The binding site on this sensory transduction regulator from Alphaproteobacteria poses a mixed chemical problem: a binder must cover exposed aromatic side chains while accommodating the charged residues and backbone groups beside them. All structures and outcomes described here are predicted by computation, and none has been measured in the laboratory.

Target sequence: MTAVSVEHAASTHNPLDILEEIVAANEWAFDRVNEEEMVVEITGRWCDYRLFFMWQSEVSAMQFSCQFDMKVPGPRRVSVSELLGEVNPKLWLGHFDVCPDQATPMFRQTTLLRGARGASSEQLEDLVDIALAECERFYPAFQFVIWGGKTAQEAVAAAILDTVGEA

Starting minibinder, 92 residues: MSKLYEKVFKKAYKGYRDLRRREPGLDSDKLYELQTLMFEILMEMVDKKKPEEEIFKFVDDLGNDMAFKVHNDKDLEKLIKKLQKKLKKLKQ

Here is the predicted structure of the unmutated complex.
Amino acid sequence: MTAVSVEHAASTHNPLDILEEIVAANEWAFDRVNEEEMVVEITGRWCDYRLFFMWQSEVSAMQFSCQFDMKVPGPRRVSVSELLGEVNPKLWLGHFDVCPDQATPMFRQTTLLRGARGASSEQLEDLVDIALAECERFYPAFQFVIWGGKTAQEAVAAAILDTVGEA
Amino acid sequence: MSKLYEKVFKKAYKGYRDLRRREPGLDSDKLYELQTLMFEILMEMVDKKKPEEEIFKFVDDLGNDMAFKVHNDKDLEKLIKKLQKKLKKLKQ
């Protein structure tokens, strides 16, 4: 049937299927919870990050978050909100947020795929690489605010200086 | 942070993670309280520019406490109280 062969798939391919291949090839621990949810654990410089992928098939969008293994205490919530304001303008992709239910800092990005056949391996690899790089770069700023009691401006300045001065 | 300080933070976190995995029945809120205290102490030691030897000793002693002395919530509370005292003294 020629119309079928020239017709691109009417629905977007689930990006989690390709992601599962990437995750397995990197030997990262993961759980494909169901067809639309995957959780990946990646040991980083500062903690074990938990990466959550949620495929929203109805709107062809993939929601991604990378959560820090820490919680924001109540007295630090305002300071962390100020920190988000200092850090987020420095990101070219995604943003940091605090999970309202768990009070965990996280990097978030939603990818819209409507009109495409799906995400490429390169897109998914880049998303993970960028998220981890930003998490690694700014995790110390969250440490300084949450555990060090520093202001957002002090914490970002210290985190940037620490990264530059690292041998 | 130097490679040395990064190493001590990584070691402290690994000890915490190993405890949590070894003893899955421990109170989650107390475990997060422990994490907060241990890293508040580490940050205070770094902020006060304590000698590296003193920081290493703290991390080693903490690691041993978590590995060998914490098996239930009562043990966990004892460690929390020990760290609360240390943090209070450190902030004097």
């Amino acid at each position: 049937m020629t119309a079928v062969s020239v017709e691109h798939a009417a629905s977007t391919h689930n990006p989690l299927d390709i992601l599962e291949e990437i995750v397995a090839a990197n030997e990262w621990a993961f759980d494909r919870v169901n067809e639309e949810e995957m959780v990946v654990e990646i040991t980083g410089r500062w903690c074990d990050y938990r990466l959550f992928f949620m495929w929203q098939s109805e709107v062809s969008a993939m929601q991604f978050s990378c959560q820090f293994d820490m919680k924001v205490p109540g007295p630090r919530r305002v300071s962390v909100s100020e920190l988000l304001g200092e850090v987020n303008p420095k990101l070219w992709l995604g943003h940091f947020d605090v999970c309202p239910d768990q009070a965990t800092p996280m990097f978030r990005q939603t990818t819209l795929l409507r009109g495409a056949r799906g995400a490429s391996s390169e897109q998914l690899e880049d998303l993970v690489d960028i998220a981890l790089a930003e998490c690694e770069r700014f995790y110390p700023a969250f440490q300084f605010v949450i555990w060090g009691g520093k202001t957002a401006q002090e914490a970002v300045a210290a985190a940037i200086l620490d990264t530059v001065g690292e041998a | 942070m130097s490679k040395l300080y990064e190493k001590v933070f990584k070691k402290a976190y690994k000890g915490y993670r190993d405890l949590r995995r070894r003893e899955p029945g421990l109170d989650s809120d107390k475990l997060y309280e422990l994490q907060t205290l241990m890293f508040e102490i580490l940050m205070e030691m770094v902020d006060k520019k304590k000698p590296e030897e003193e920081i290493f000793k703290f991390v080693d002693d903490l690691g041993n406490d978590m590995a060998f002395k914490v098996h239930n919530d009562k043990d966990l509370e004892k460690l929390i109280k020990k760290l609360q005292k240390k943090l209070k003294k450190l902030k004097q």

The binder's first helix faces target residues Arg45 to Asp48 and Asp69. Its second helix runs from target Asp69 to the helix bearing Phe144 and Trp147. Each design makes one replacement in the incumbent, the best binder so far, and is compared with it.

E40W, in the second helix, is inferior to the start by the score. Binder Glu40 rests against target Trp147, whereas the tryptophan only grazes that ring and target Arg76. The bulky indole apparently cannot settle where the slimmer, more flexible side chain lies, and Glu40 stays.

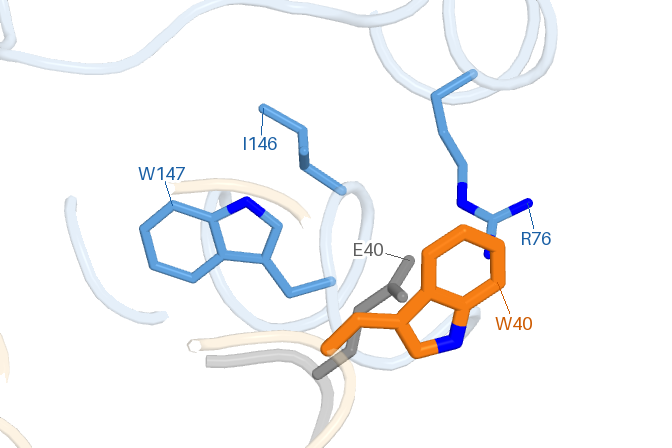
E40W with target Arg76, Ile146 and Trp147; close-ups show the old side chain in gray, the new one in orange and target residues in blue. Each close-up shows one of several predicted models, with close polar atoms joined by dashes; some don't hold up in repeat predictions, and the text doesn't count them.

Q35L, in the same helix, is predicted to be strongly deleterious. Binder Gln35 hydrogen-bonds to the backbone of target Asp69 and lies against Met70 and Trp147, while leucine merely brushes Asp69. Elsewhere, binder Tyr32 gains a hydrogen bond to the target Lys71 backbone, and binder Arg21 loses its salt bridge to target Glu41. Leucine has no polar group to offer the backbone, a likely reason for the decline.

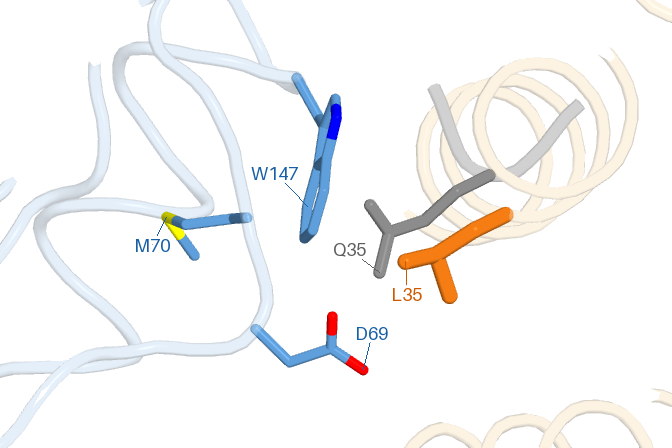
Q35L beside target Asp69, Met70 and Trp147.

The T36D design is superior by the score and becomes the incumbent. Binder Thr36, in the second helix, hardly reaches target Trp147, but aspartate both packs against it and forms a hydrogen bond. A carboxylate is a good acceptor for the indole NH, which plausibly explains why a charged residue suits this aromatic neighbor.

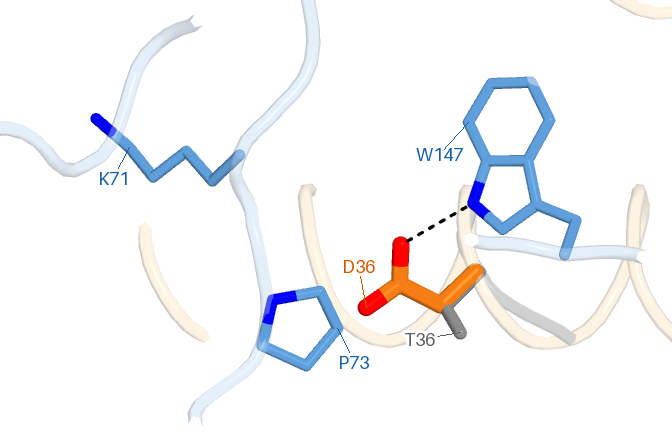
T36D with target Lys71, Pro73 and Trp147.

On this background, Q35W is expected to reduce affinity sharply. Binder Gln35 bonds to the target Asp69 backbone and touches Trp147. The variant cannot be placed reliably on the target, so its contacts are unknown. Loss of the amide and the added bulk are both possible causes.

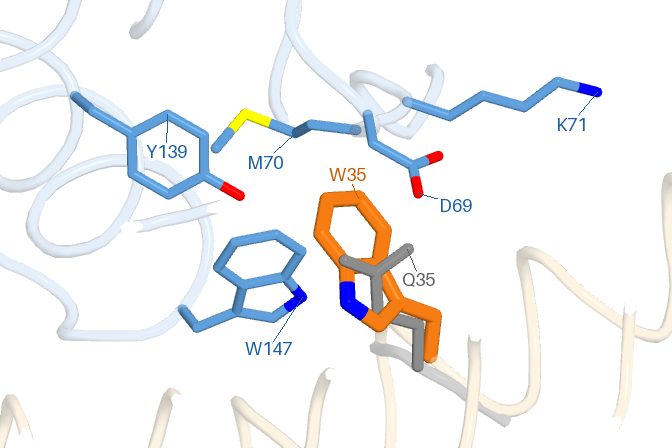
Q35W amid target Asp69, Met70, Lys71, Tyr139 and Trp147.

M43W, farther along the second helix, is predicted to be deleterious. Binder Met43 fits against target Gln143, Phe144, Trp147 and Gly148; tryptophan loses Gln143 while keeping the others. A flexible thioether chain probably follows this surface better than a rigid ring does, and methionine is retained.

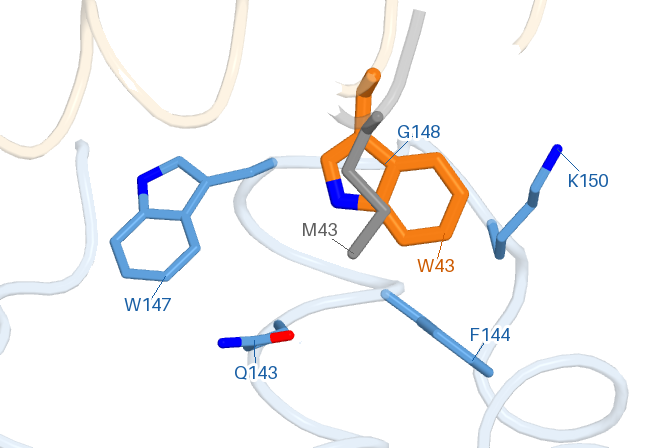
M43W with target Gln143, Phe144, Trp147, Gly148 and Lys150.

At the binder's N-terminus, M1V is expected to enhance affinity, and it joins T36D in the incumbent. Methionine contacts target Pro140, Phe144 and Asp162, with a backbone hydrogen bond to the last. Valine sits against target Trp46, Pro140 and Phe144 and pairs its backbone with that of Leu161. Binder Tyr5 also gains contact with target Phe144, and binder Glu6 no longer lies near the like-charged target Glu166, although binder Phe9 leaves target Gln143 and Trp147. The compact side chain may let the whole terminus seat more favorably.

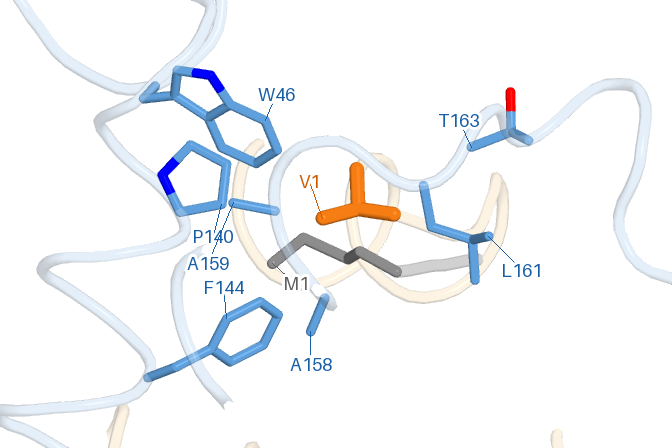
M1V among target Trp46, Pro140, Phe144, Ala158, Ala159, Leu161 and Thr163.

By the score, D36F is inferior to the new incumbent. Phenylalanine spreads across target Pro73, Ile146 and Trp147 but gives up the aspartate's hydrogen bond to Trp147. Binder Tyr32 also loses a hydrogen bond to target Asp69, and binder Glu40 its contact with Trp147. Broader nonpolar coverage seems not to repay these losses, so Asp36 remains.

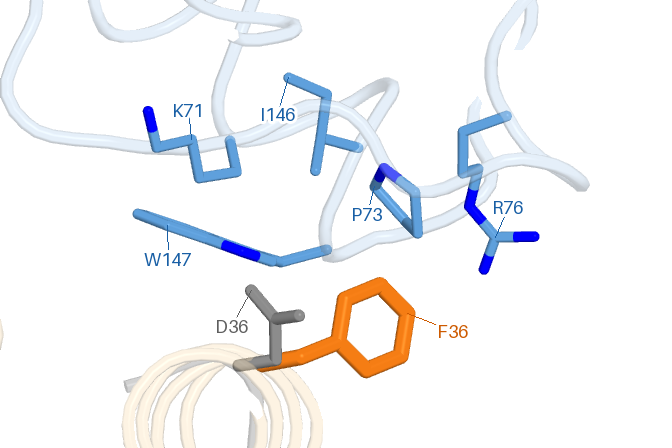
D36F near target Lys71, Pro73, Arg76, Ile146 and Trp147.

H71K, in a binder loop, is predicted to be neutral. Neither histidine nor lysine makes lasting contact with the target, consistent with a position outside the interface. The incumbent is unchanged.

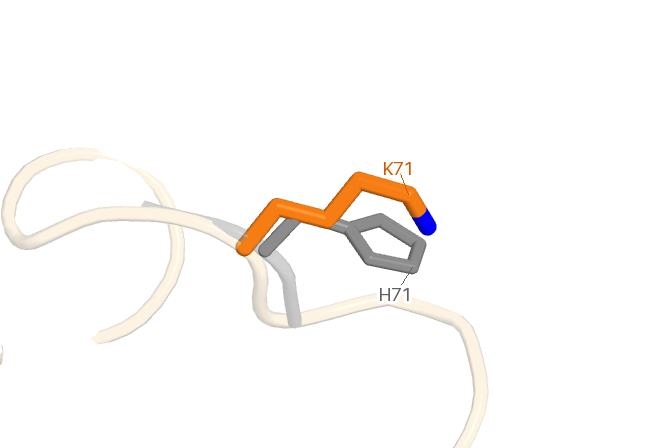
H71K, with no target residue near enough to be drawn.

L37V is level with the incumbent by the score and is not carried forward. Although binder position 37 adjoins Asp36 in the second helix, neither leucine nor valine steadily engages the target; successive residues in a helix point in different directions. Binder Phe9 regains contact with target Trp147, without evident benefit.

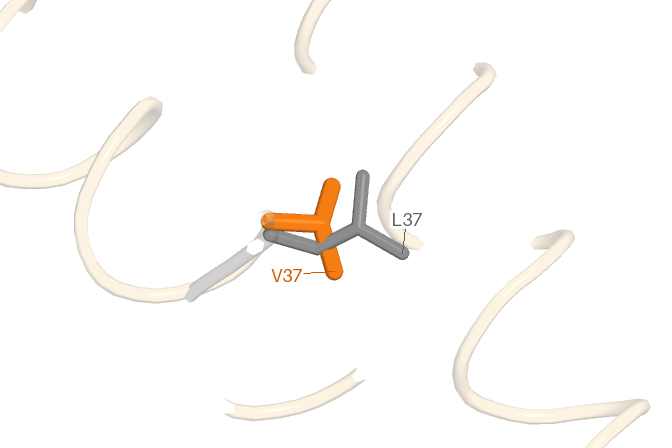
L37V, with no target residue within drawing range.

For F39I, in the second helix, a large reduction in affinity is expected. Both side chains contact target Trp147, but with isoleucine, binder Val1 loses target Trp46 and Pro140, and binder Tyr5 loses target Phe144. The flat phenyl ring may support an orientation of the binder that a β-branched residue cannot, with effects that reach the N-terminus. Phe39 is kept.

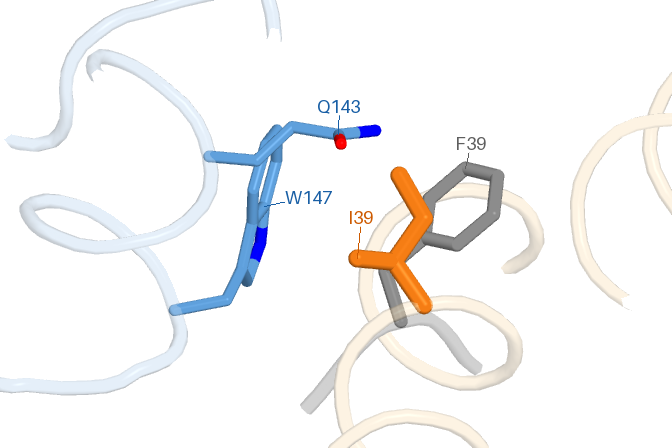
F39I beside target Gln143 and Trp147.

K10R, in the first helix, leaves predicted affinity essentially unchanged. Binder Lys10 only skims target Arg45, whereas arginine lies against it and hydrogen-bonds to its backbone. The cost of bringing two positive groups together may offset these gains, and the incumbent keeps lysine.

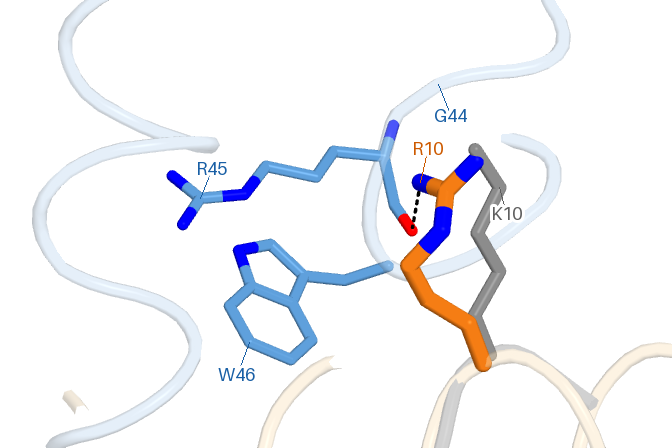
K10R with target Gly44, Arg45 and Trp46.

The prediction for E40M is neutral, so the incumbent stands. Methionine rests on target Trp147 as binder Glu40 does. Taken with E40W, this suggests that a slender, flexible side chain matters more here than a negative charge.

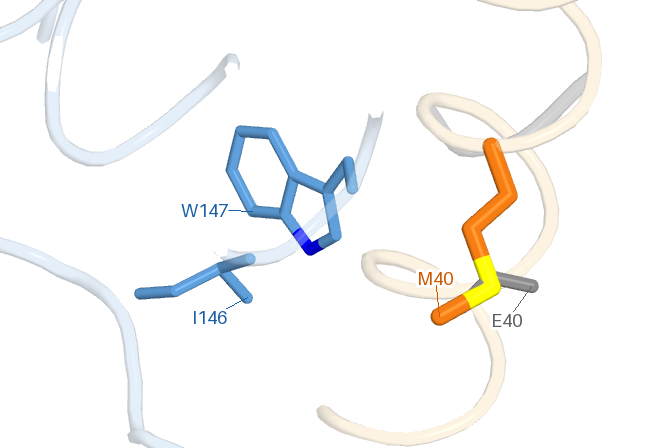
E40M next to target Ile146 and Trp147.

R17N is far inferior by the score. Binder Arg17, in the first helix, forms a salt bridge with target Asp48, which asparagine reduces to a hydrogen bond. The short, neutral amide retains the partner but lacks the reach and charge that this acidic patch appears to require.

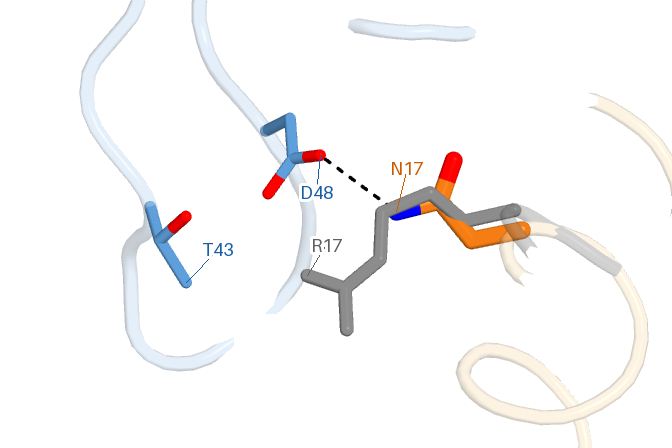
R17N with target Thr43 and Asp48.

K10D is predicted to be highly deleterious. Like binder Lys10, the aspartate makes only glancing contact with target Arg45, so the contacts do not explain the result. Since arginine is tolerated here, longer-range electrostatics or aspartate's low helix propensity could be responsible.

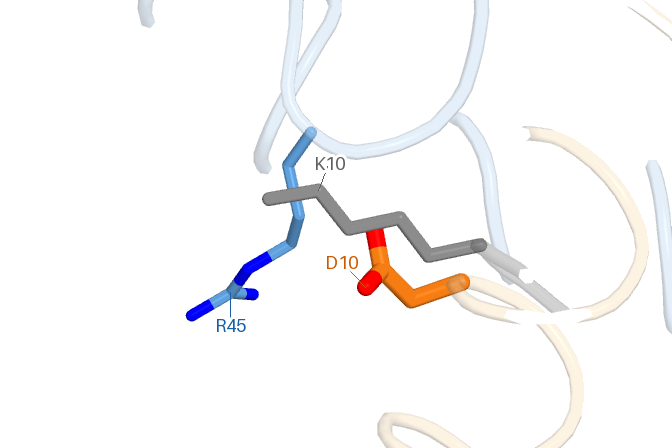
K10D alongside target Arg45.

With M43Y, affinity is expected to fall substantially. Tyrosine touches the same target residues as binder Met43, namely Gln143, Phe144, Trp147 and Gly148, and binder Phe9 gains contact with Gln143. These contacts alone do not account for the loss. Together with M43W, however, it suggests that rigid aromatic rings fit this surface poorly, and the hydroxyl may add a cost of desolvation.

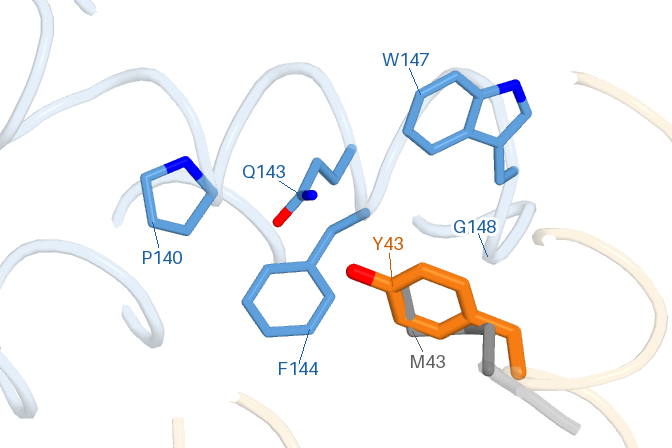
M43Y with target Pro140, Gln143, Phe144, Trp147 and Gly148.

The Y13V design is markedly inferior by the score and is not adopted. From the first helix, binder Tyr13 packs against target Cys47 and Asp69 and hydrogen-bonds to both Asp69 and the Asp48 backbone. Valine reaches only target Trp46. Binder Val1 gains backbone hydrogen bonds to target Ala158 and Ala159, but binder Val1 and Glu6 lose target Trp46, and binder Tyr5 loses its packing against target Gln143. Tyrosine's ring and hydroxyl probably anchor this helix in a way that a short aliphatic group cannot.

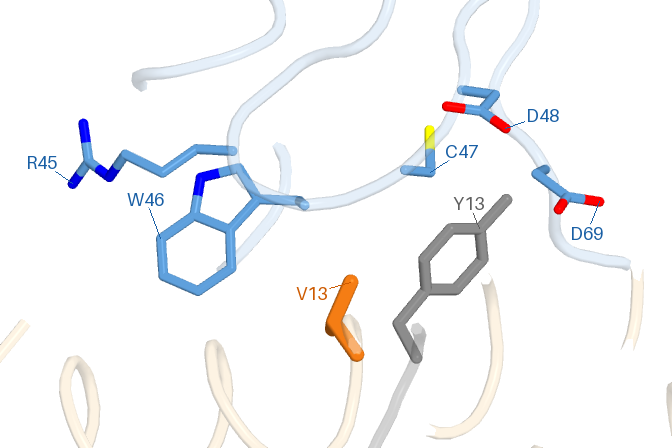
Y13V with target Arg45, Trp46, Cys47, Asp48 and Asp69.

The best design overall is M1V/T36D, which is far superior to the start by the score and has a confidently predicted interface.

Final sequence: VSKLYEKVFKKAYKGYRDLRRREPGLDSDKLYELQDLMFEILMEMVDKKKPEEEIFKFVDDLGNDMAFKVHNDKDLEKLIKKLQKKLKKLKQ

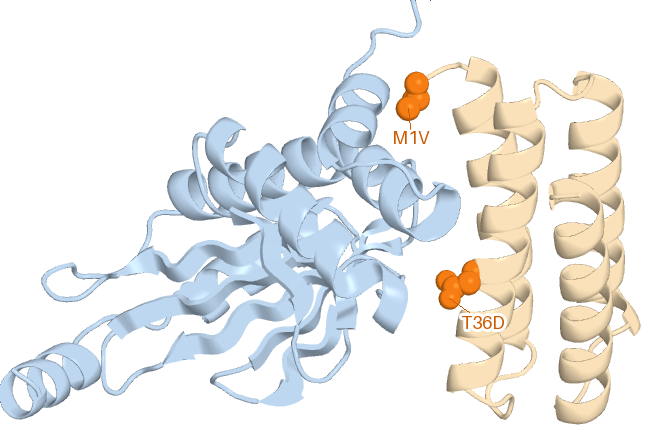
The whole final complex, with the target in pale blue, the binder in pale orange and the M1V/T36D side chains as orange spheres.

The predictions favor a binder that meets the target's acidic patch with long basic side chains and well-placed hydrogen bonds. Binder Arg17 pairs with target Asp48, binder Tyr13 spans target Asp48 and Asp69, and the amide of binder Gln35 engages the Asp69 backbone. Salt bridges from binder Glu6, Arg20, Arg21 and Asp47 complete the modelled polar network, although those positions are not varied here.

On the aromatic side, target Trp147 is best served by a hydrogen-bond acceptor at binder position 36, phenylalanine at 39, a flexible chain at 40 and methionine at 43. A compact valine at binder position 1 suits target Trp46, Pro140 and Phe144. Binder positions 37 and 71 tolerate the replacements tried, and position 10 accepts lysine or arginine. The predictions disfavor aromatic bulk at binder positions 35, 36, 40 and 43, aspartate at 10, loss of the charge at 17, and aliphatic substitutes for Tyr13, Gln35 or Phe39.